# Mutations in a minibinder against Activator of Hsp90 ATPase homolog 1-like protein

The target is Activator of Hsp90 ATPase homolog 1-like protein from Cruoricaptor ignavus.

Target sequence: MEPIVLNIRILKPVEKVWDLYTKPEHITKWNVQSGEWSCPKVDVDFREGGHFRFTMLLKKFKFSYDIAGTYSRIDMHRHITMAMEDGREVNVDFQPLDAATTDITYSFMPRKGLSWRTQRENWYNILDNFHKYAERQK

Starting binder sequence: EDEEMSEEEIEEEMKEVVEEELGKNPKSKVMLEKVKQFLKDNGLEELFKKTLRQFASPEDRARLIRTIARAVIRLVRERERRRRRR

Here is the predicted structure of the unmutated complex.
Amino acid sequence: MEPIVLNIRILKPVEKVWDLYTKPEHITKWNVQSGEWSCPKVDVDFREGGHFRFTMLLKKFKFSYDIAGTYSRIDMHRHITMAMEDGREVNVDFQPLDAATTDITYSFMPRKGLSWRTQRENWYNILDNFHKYAERQK
Amino acid sequence: EDEEMSEEEIEEEMKEVVEEELGKNPKSKVMLEKVKQFLKDNGLEELFKKTLRQFASPEDRARLIRTIARAVIRLVRERERRRRRR
């Protein structure tokens, strides 16, 4: 099965994009698939070996679940590897194209139980929300 | 292809929840149909199906279905109480 690879380009400096991606006060704002969801709780120990836990809430039905794992690698302003509890290893690359523009590449191997296309769509929706959120920041 | 739960599998999970709430009797069959109709009438079928597609684990999908079914049973009962008061 092919790896899932997603790219977005954000018109912000890499340091800003990094802060928006990694800080809990921002994650709670963008880390949702759509308007039916919220991310009311974000627990992060942002260091190599630190763990993270994002609580997702489907508001209409009060259904919640956690996305959790460990930051297995952090290269400041360049790369994050998240080792998810479900066995996936998610890689996030931050590439400064110039002083005001950052490319993010998000990649992982798909897991069993969902099609490649469905998994890609699910992650794209969240990454697209991040893109929109980041562009709205000063 | 997507490995989505079939409509029959989803309905069976919902039926189990309704029977847990109301017992194995004709009232449960009626409630199951009301739950299904509630989802249709409120435009929630597509949200429900899209949400199920986010979970690869059959256990997580079942937990989601059961949580939603219980919530909808409560909403159907509340709607019916309001209608009877009019």

All structures and binding effects described here come from computation rather than experiment.

## Leu47 to Asn and Val72 to Thr

Mutating the binder's Leu47 to Asn and Val72 to Thr lowers predicted affinity relative to the starting design, the initial template. Leu47, in helix 3, rests against target Glu36, while Val72, in helix 4, grazes target Phe61. Both mutations make hydrophobic positions polar, but the variant cannot be placed reliably on the target, and their effects cannot be separated.

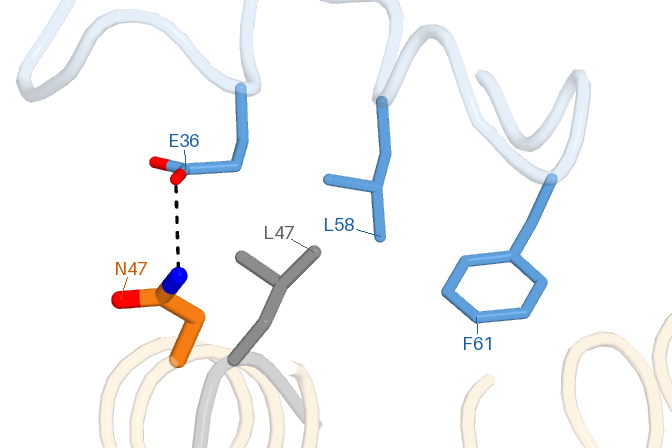
Leu47 to Asn near target Glu36, Leu58 and Phe61, with the old side chain gray, the new one orange and target residues blue. Only one of the repeated predictions is pictured each time, with dashes for its possible hydrogen bonds; the description keeps to bonds found in a majority of the models.

## Ala56 to Trp

Changing Ala56 to Trp is predicted to be harmful. The alanine, in the binder loop between helices 3 and 4, nestles against target Arg111, Gly113 and Leu114. With tryptophan the binding mode becomes uncertain, perhaps because the large ring finds no room.

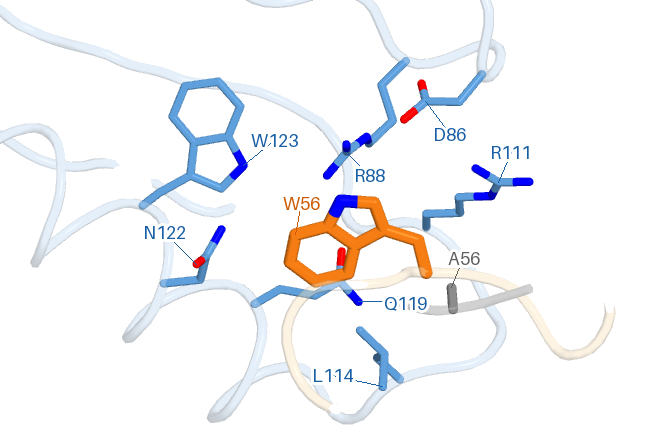
Ala56 to Trp with target residues including Arg111, Leu114 and Trp123.

## Phe55 to Asn and Ile68 to Phe

The design combining Phe55 to Asn and Ile68 to Phe ranks worse and has no dependable placement. In the template, loop residue Phe55 meets target Phe63 and Tyr65, and Ile68 in helix 4 meets target Phe61. Losing the first ring or crowding the second site could each disturb this aromatic patch.

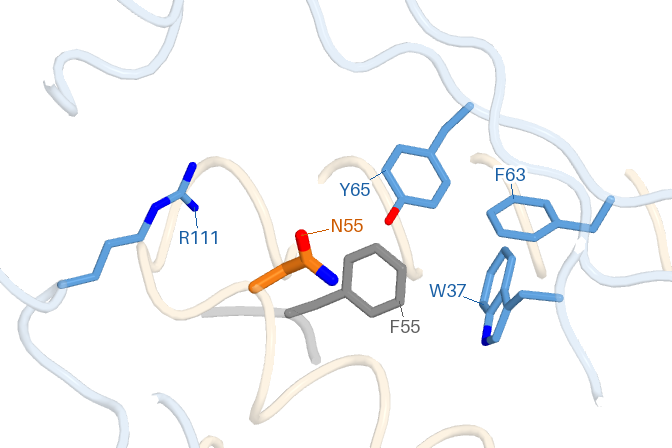
Phe55 to Asn near target Trp37, Phe63, Tyr65 and Arg111.

## Leu47 to Ala

Leu47 to Ala is predicted to be deleterious, and the complex is again poorly defined. Alanine is nonpolar and suits a helix, so the likely loss is leucine's bulk and reach toward target Glu36.

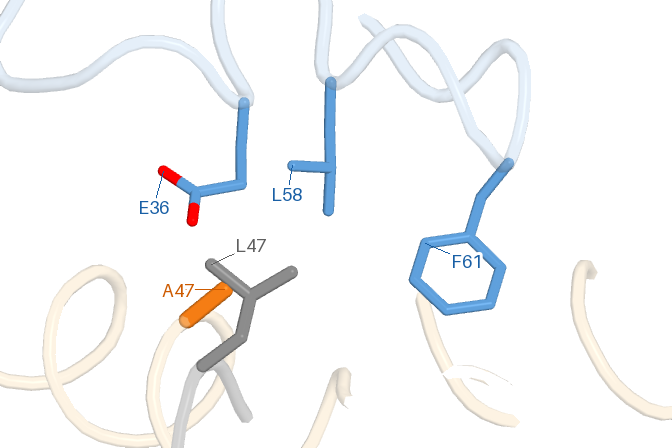
Leu47 to Ala beside target Glu36, Leu58 and Phe61.

## Ala56 to Glu

Predicted affinity decreases with Ala56 to Glu, and no clear binding mode emerges. Although target Arg111 offers an opposite charge, glutamate shares tryptophan's outcome. The simplest inference is that the space beside target Gly113 and Leu114 suits a small side chain.

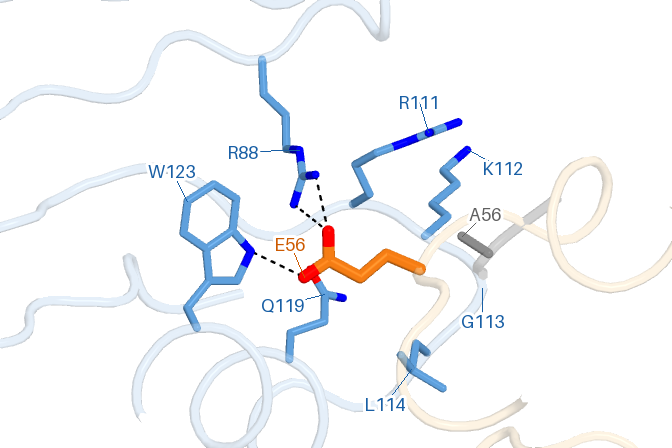
Ala56 to Glu with target residues including Arg111, Lys112, Gly113 and Leu114.

## Leu64 to Trp and Ile68 to Phe

Together, Leu64 to Trp and Ile68 to Phe are predicted to be harmful. These helix 4 residues lie against target Phe63 and Phe61, respectively. Larger rings may overfill that surface, but the variant's position is too uncertain to show this.

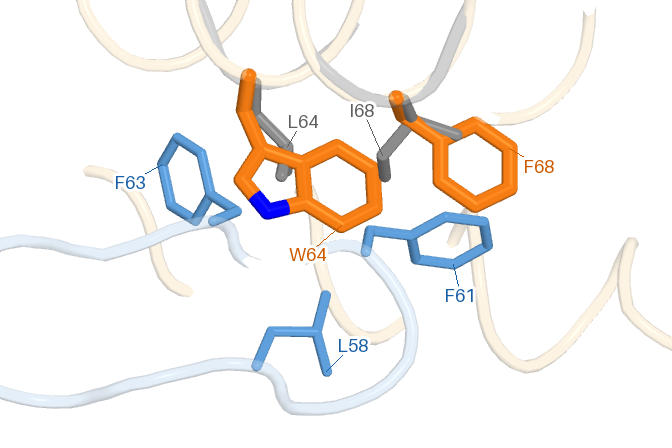
Leu64 to Trp and Ile68 to Phe, overlaid on the template's pose, near target Leu58, Phe61 and Phe63.

## Gln54 to Tyr and Arg63 to Trp

With Gln54 to Tyr and Arg63 to Trp, the design ranks worse. Gln54, in helix 3, hydrogen-bonds to target Gln33. Arg63, in helix 4, lies along target Phe63 and hydrogen-bonds to the backbone of target Ser64. Stiff rings may be unable to reproduce these bonds, though no reliable complex is obtained and either mutation could be responsible.

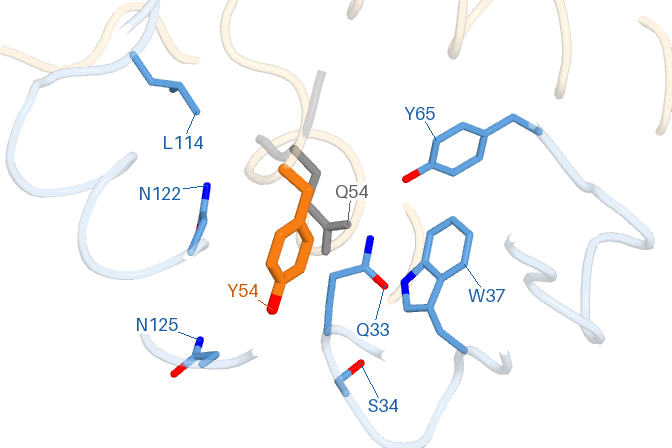
Gln54 to Tyr with target residues including Gln33, Trp37 and Asn122.

## Thr51 to Ser

Predicted affinity increases greatly with Thr51 to Ser, and this design becomes the template. Thr51, in helix 3, presses against target Trp37 and Leu58, whereas serine, a methyl group smaller, only brushes them.

The gains appear elsewhere. Binder Arg53 settles against target Thr118, binder Gln54 adds a hydrogen bond to target Asn122, and binder Arg61 forms one to the backbone of target Gly113. Removing the methyl group plausibly lets the binder seat itself better.

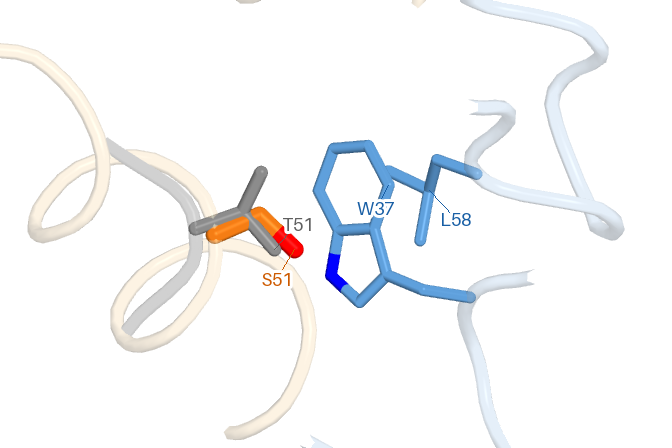
Thr51 to Ser beside target Trp37 and Leu58.

## Arg53 to Gln

Arg53 to Gln ranks worse than the new template. This helix 3 arginine touches target Thr118, forms a salt bridge with target Glu121 and makes a backbone hydrogen bond with target Asn122. Neutral glutamine keeps everything but the salt bridge, which suggests that the charge pair matters.

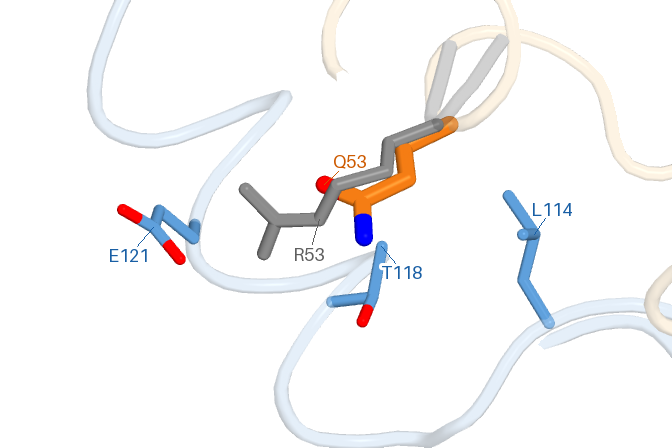
Arg53 to Gln near target Leu114, Thr118 and Glu121.

## Leu47 to Tyr and Thr67 to Ser

Leu47 to Tyr with Thr67 to Ser is predicted to be strongly deleterious, leaving the binding mode unresolved. One mutation enlarges the side chain against target Glu36, and the other trims a helix 4 contact with target Phe63. Their shares are unknown, but the results with Asn, Ala and Tyr are all consistent with position 47 needing leucine's shape.

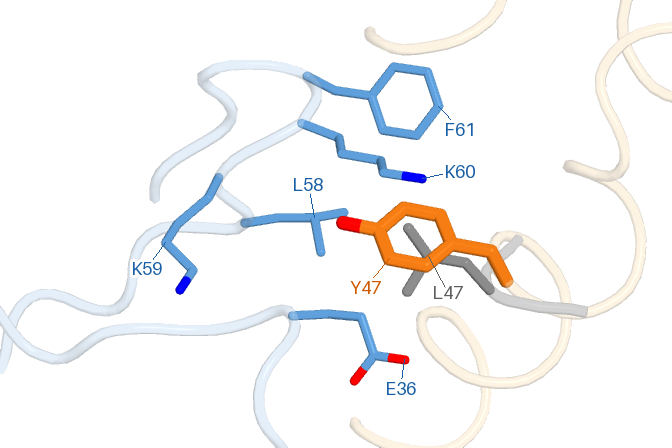
Leu47 to Tyr with target residues including Glu36, Leu58 and Phe61.

## Lys15 to Leu

Lys15 to Leu is predicted to be neutral and is not retained. Neither side chain at this helix 1 position makes lasting contact with the target, which probably explains the indifference.

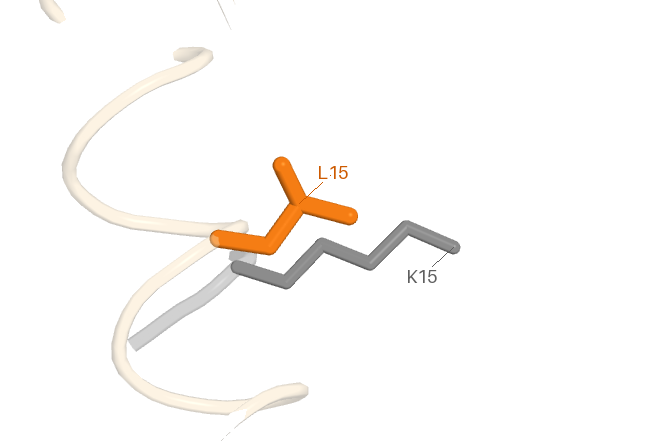
Lys15 to Leu, with no target residue close enough to draw.

## Asp2 to Ser and Gln54 to Ser

Predicted affinity falls sharply with Asp2 to Ser and Gln54 to Ser. Asp2, in the binder's N-terminal loop, touches target Gly113, while serine there has no persistent contact. Ser54 still hydrogen-bonds to target Gln33 but no longer rests against it or bonds to target Asn122. Glutamine's longer amide side chain seems suited to spanning both, although the loss at position 2 may also count.

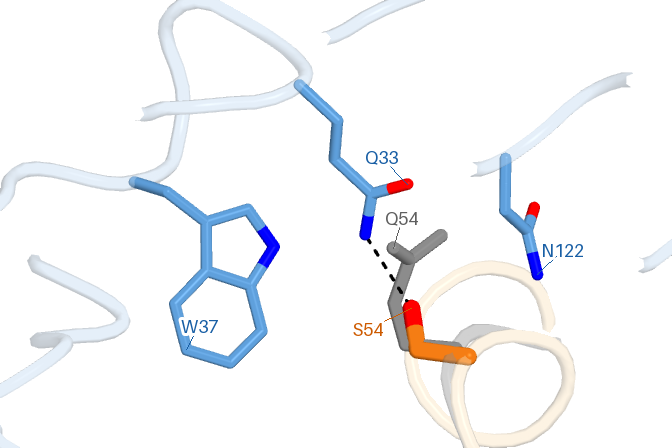
Gln54 to Ser near target Gln33, Trp37 and Asn122.

## Asp60 to Gly

The mutation Asp60 to Gly is predicted to be harmful. Both residues only skim target Phe63, so the contacts offer no explanation. Glycine's flexibility may destabilize helix 4.

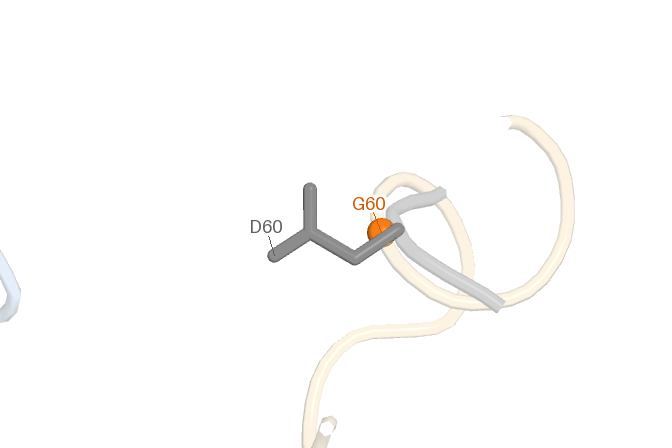
Asp60 to Gly, with no target residue within drawing range.

## Phe48 to Val and Arg84 to Gly

The design carrying Phe48 to Val and Arg84 to Gly ranks better and becomes the template. Neither position 48, in helix 3, nor position 84, in the C-terminal loop, steadily engages the target before or after. The contacts do not explain the gain, and neither mutation can be credited alone.

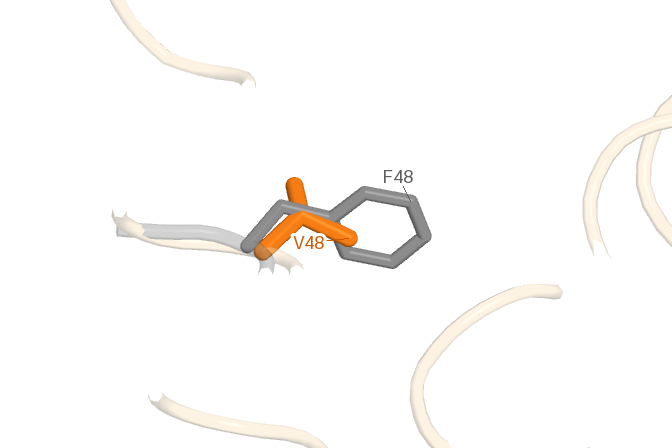
Phe48 to Val, with no target residue near enough to show.

## Arg63 to Asn

Arg63 to Asn decreases predicted affinity. The shorter asparagine makes only glancing contact with target Phe63 and loses the hydrogen bond to the backbone of target Ser64. Arginine apparently serves through both its long, flexible stem and its polar tip, a combination that the earlier tryptophan also lacks.

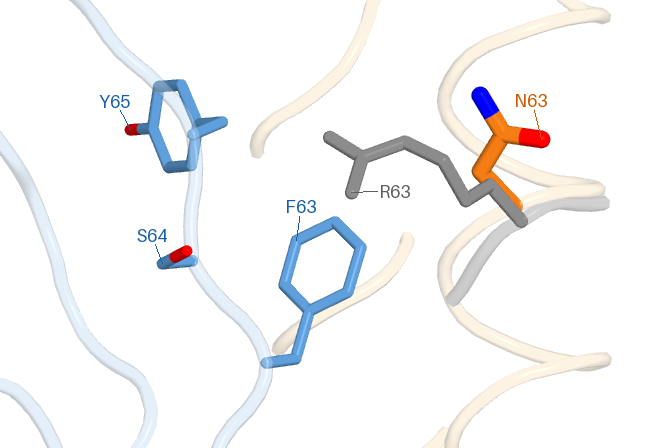
Arg63 to Asn beside target Phe63, Ser64 and Tyr65.

## Asp60 to Met and Leu75 to Met

Asp60 to Met and Leu75 to Met, both in helix 4, are together predicted to be beneficial and enter the template. Where aspartate merely skims target Phe63, Met60 lies against both target Phe63 and Tyr65. Met75 lightly touches target Lys60 and Phe61, with which leucine has no stable contact. Flexible, nonpolar methionine suits aromatic surfaces, so the added coverage may explain the gain, though neither mutation is tested alone.

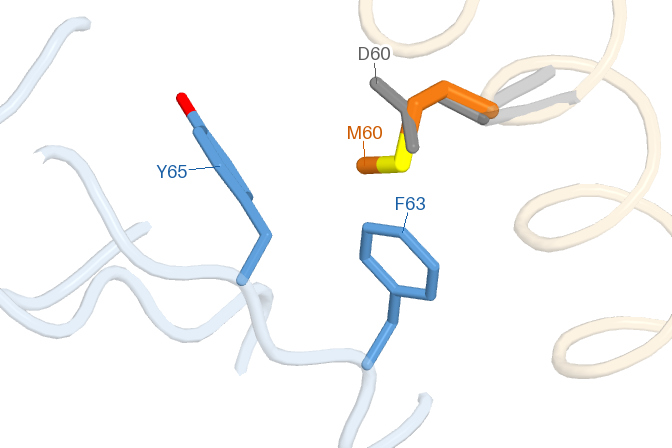
Asp60 to Met beside target Phe63 and Tyr65.

## Arg53 to Val

Arg53 to Val is predicted to be deleterious. Valine still touches target Thr118 but loses the salt bridge to target Glu121 and the backbone hydrogen bond with target Asn122. Binder Gln54 also loses its packing against target Gln33 and its bond to target Asn122, so position 53 may help position its neighbor.

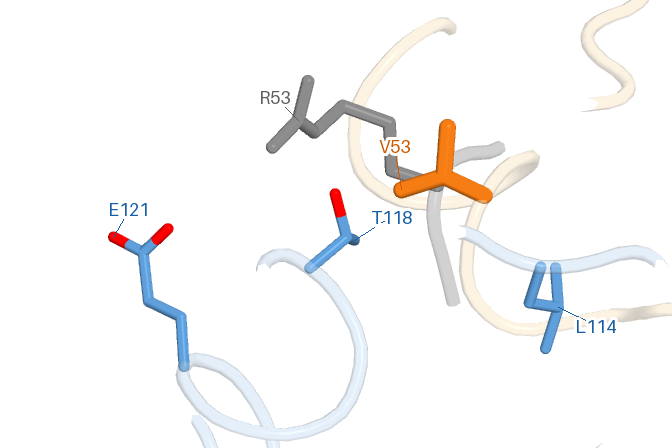
Arg53 to Val near target Leu114, Thr118 and Glu121.

## Leu44 to Lys and Arg53 to Trp

Leu44 to Lys with Arg53 to Trp ranks far worse. Leu44, in helix 3, contacts target Lys60 and Phe61, whereas lysine keeps only Lys60, a like charge. Trp53 leans on target Leu114 and Thr118 but gives up the polar links to target Glu121 and Asn122.

Binder Gln54 trades its packing against target Gln33 and its bond to Asn122 for contact with target Trp37, and binder Ala56 leaves target Gly113. Both mutations may contribute, but the missing salt bridge is common to every replacement of Arg53.

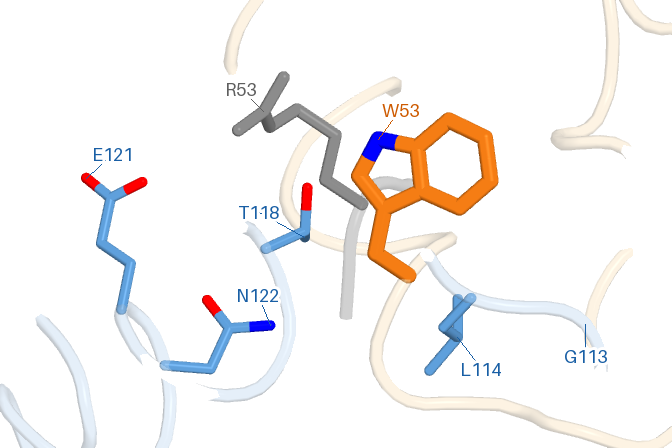
Arg53 to Trp with target residues including Leu114, Thr118, Glu121 and Asn122.

## What the target wants from a binder

The best design carries Phe48 to Val, Thr51 to Ser, Asp60 to Met, Leu75 to Met and Arg84 to Gly. It ranks far better than the starting design, and its interface is predicted with confidence.

Final binder sequence: EDEEMSEEEIEEEMKEVVEEELGKNPKSKVMLEKVKQFLKDNGLEELVKKSLRQFASPEMRARLIRTIARAVIRMVRERERRRGRR

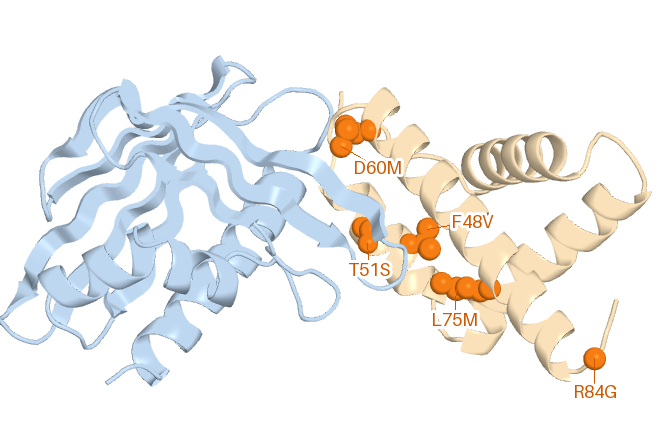
The final complex, with the target pale blue, the binder pale orange and the side chains that differ from the start as orange spheres.

The predictions favor mostly nonpolar cover for the target's aromatic strand and loop residues. Binder Leu44, Leu47, Ile68 and Ala71 surround target Phe61. Binder Phe55, Met60, Leu64 and Thr67 lie against target Phe63, with Phe55 and Met60 also reaching target Tyr65. Many of these positions are varied only in pairs, so their individual preferences are tentative.

Long polar side chains are favored alongside this patch: binder Arg53 for target Glu121, Gln54 for target Gln33 and Asn122, and Arg63 for target Phe63 and the Ser64 backbone. Small residues are favored at binder position 51, where serine outranks threonine, and at position 56, where alanine fits against target Gly113 and Leu114.

The predictions argue against enlarging Ala56, shortening Leu47 or Arg63, removing the charge at position 53 or placing glycine at position 60. Every design that adds an aromatic ring at the interface also ranks worse, so fit appears to count for more than bulk.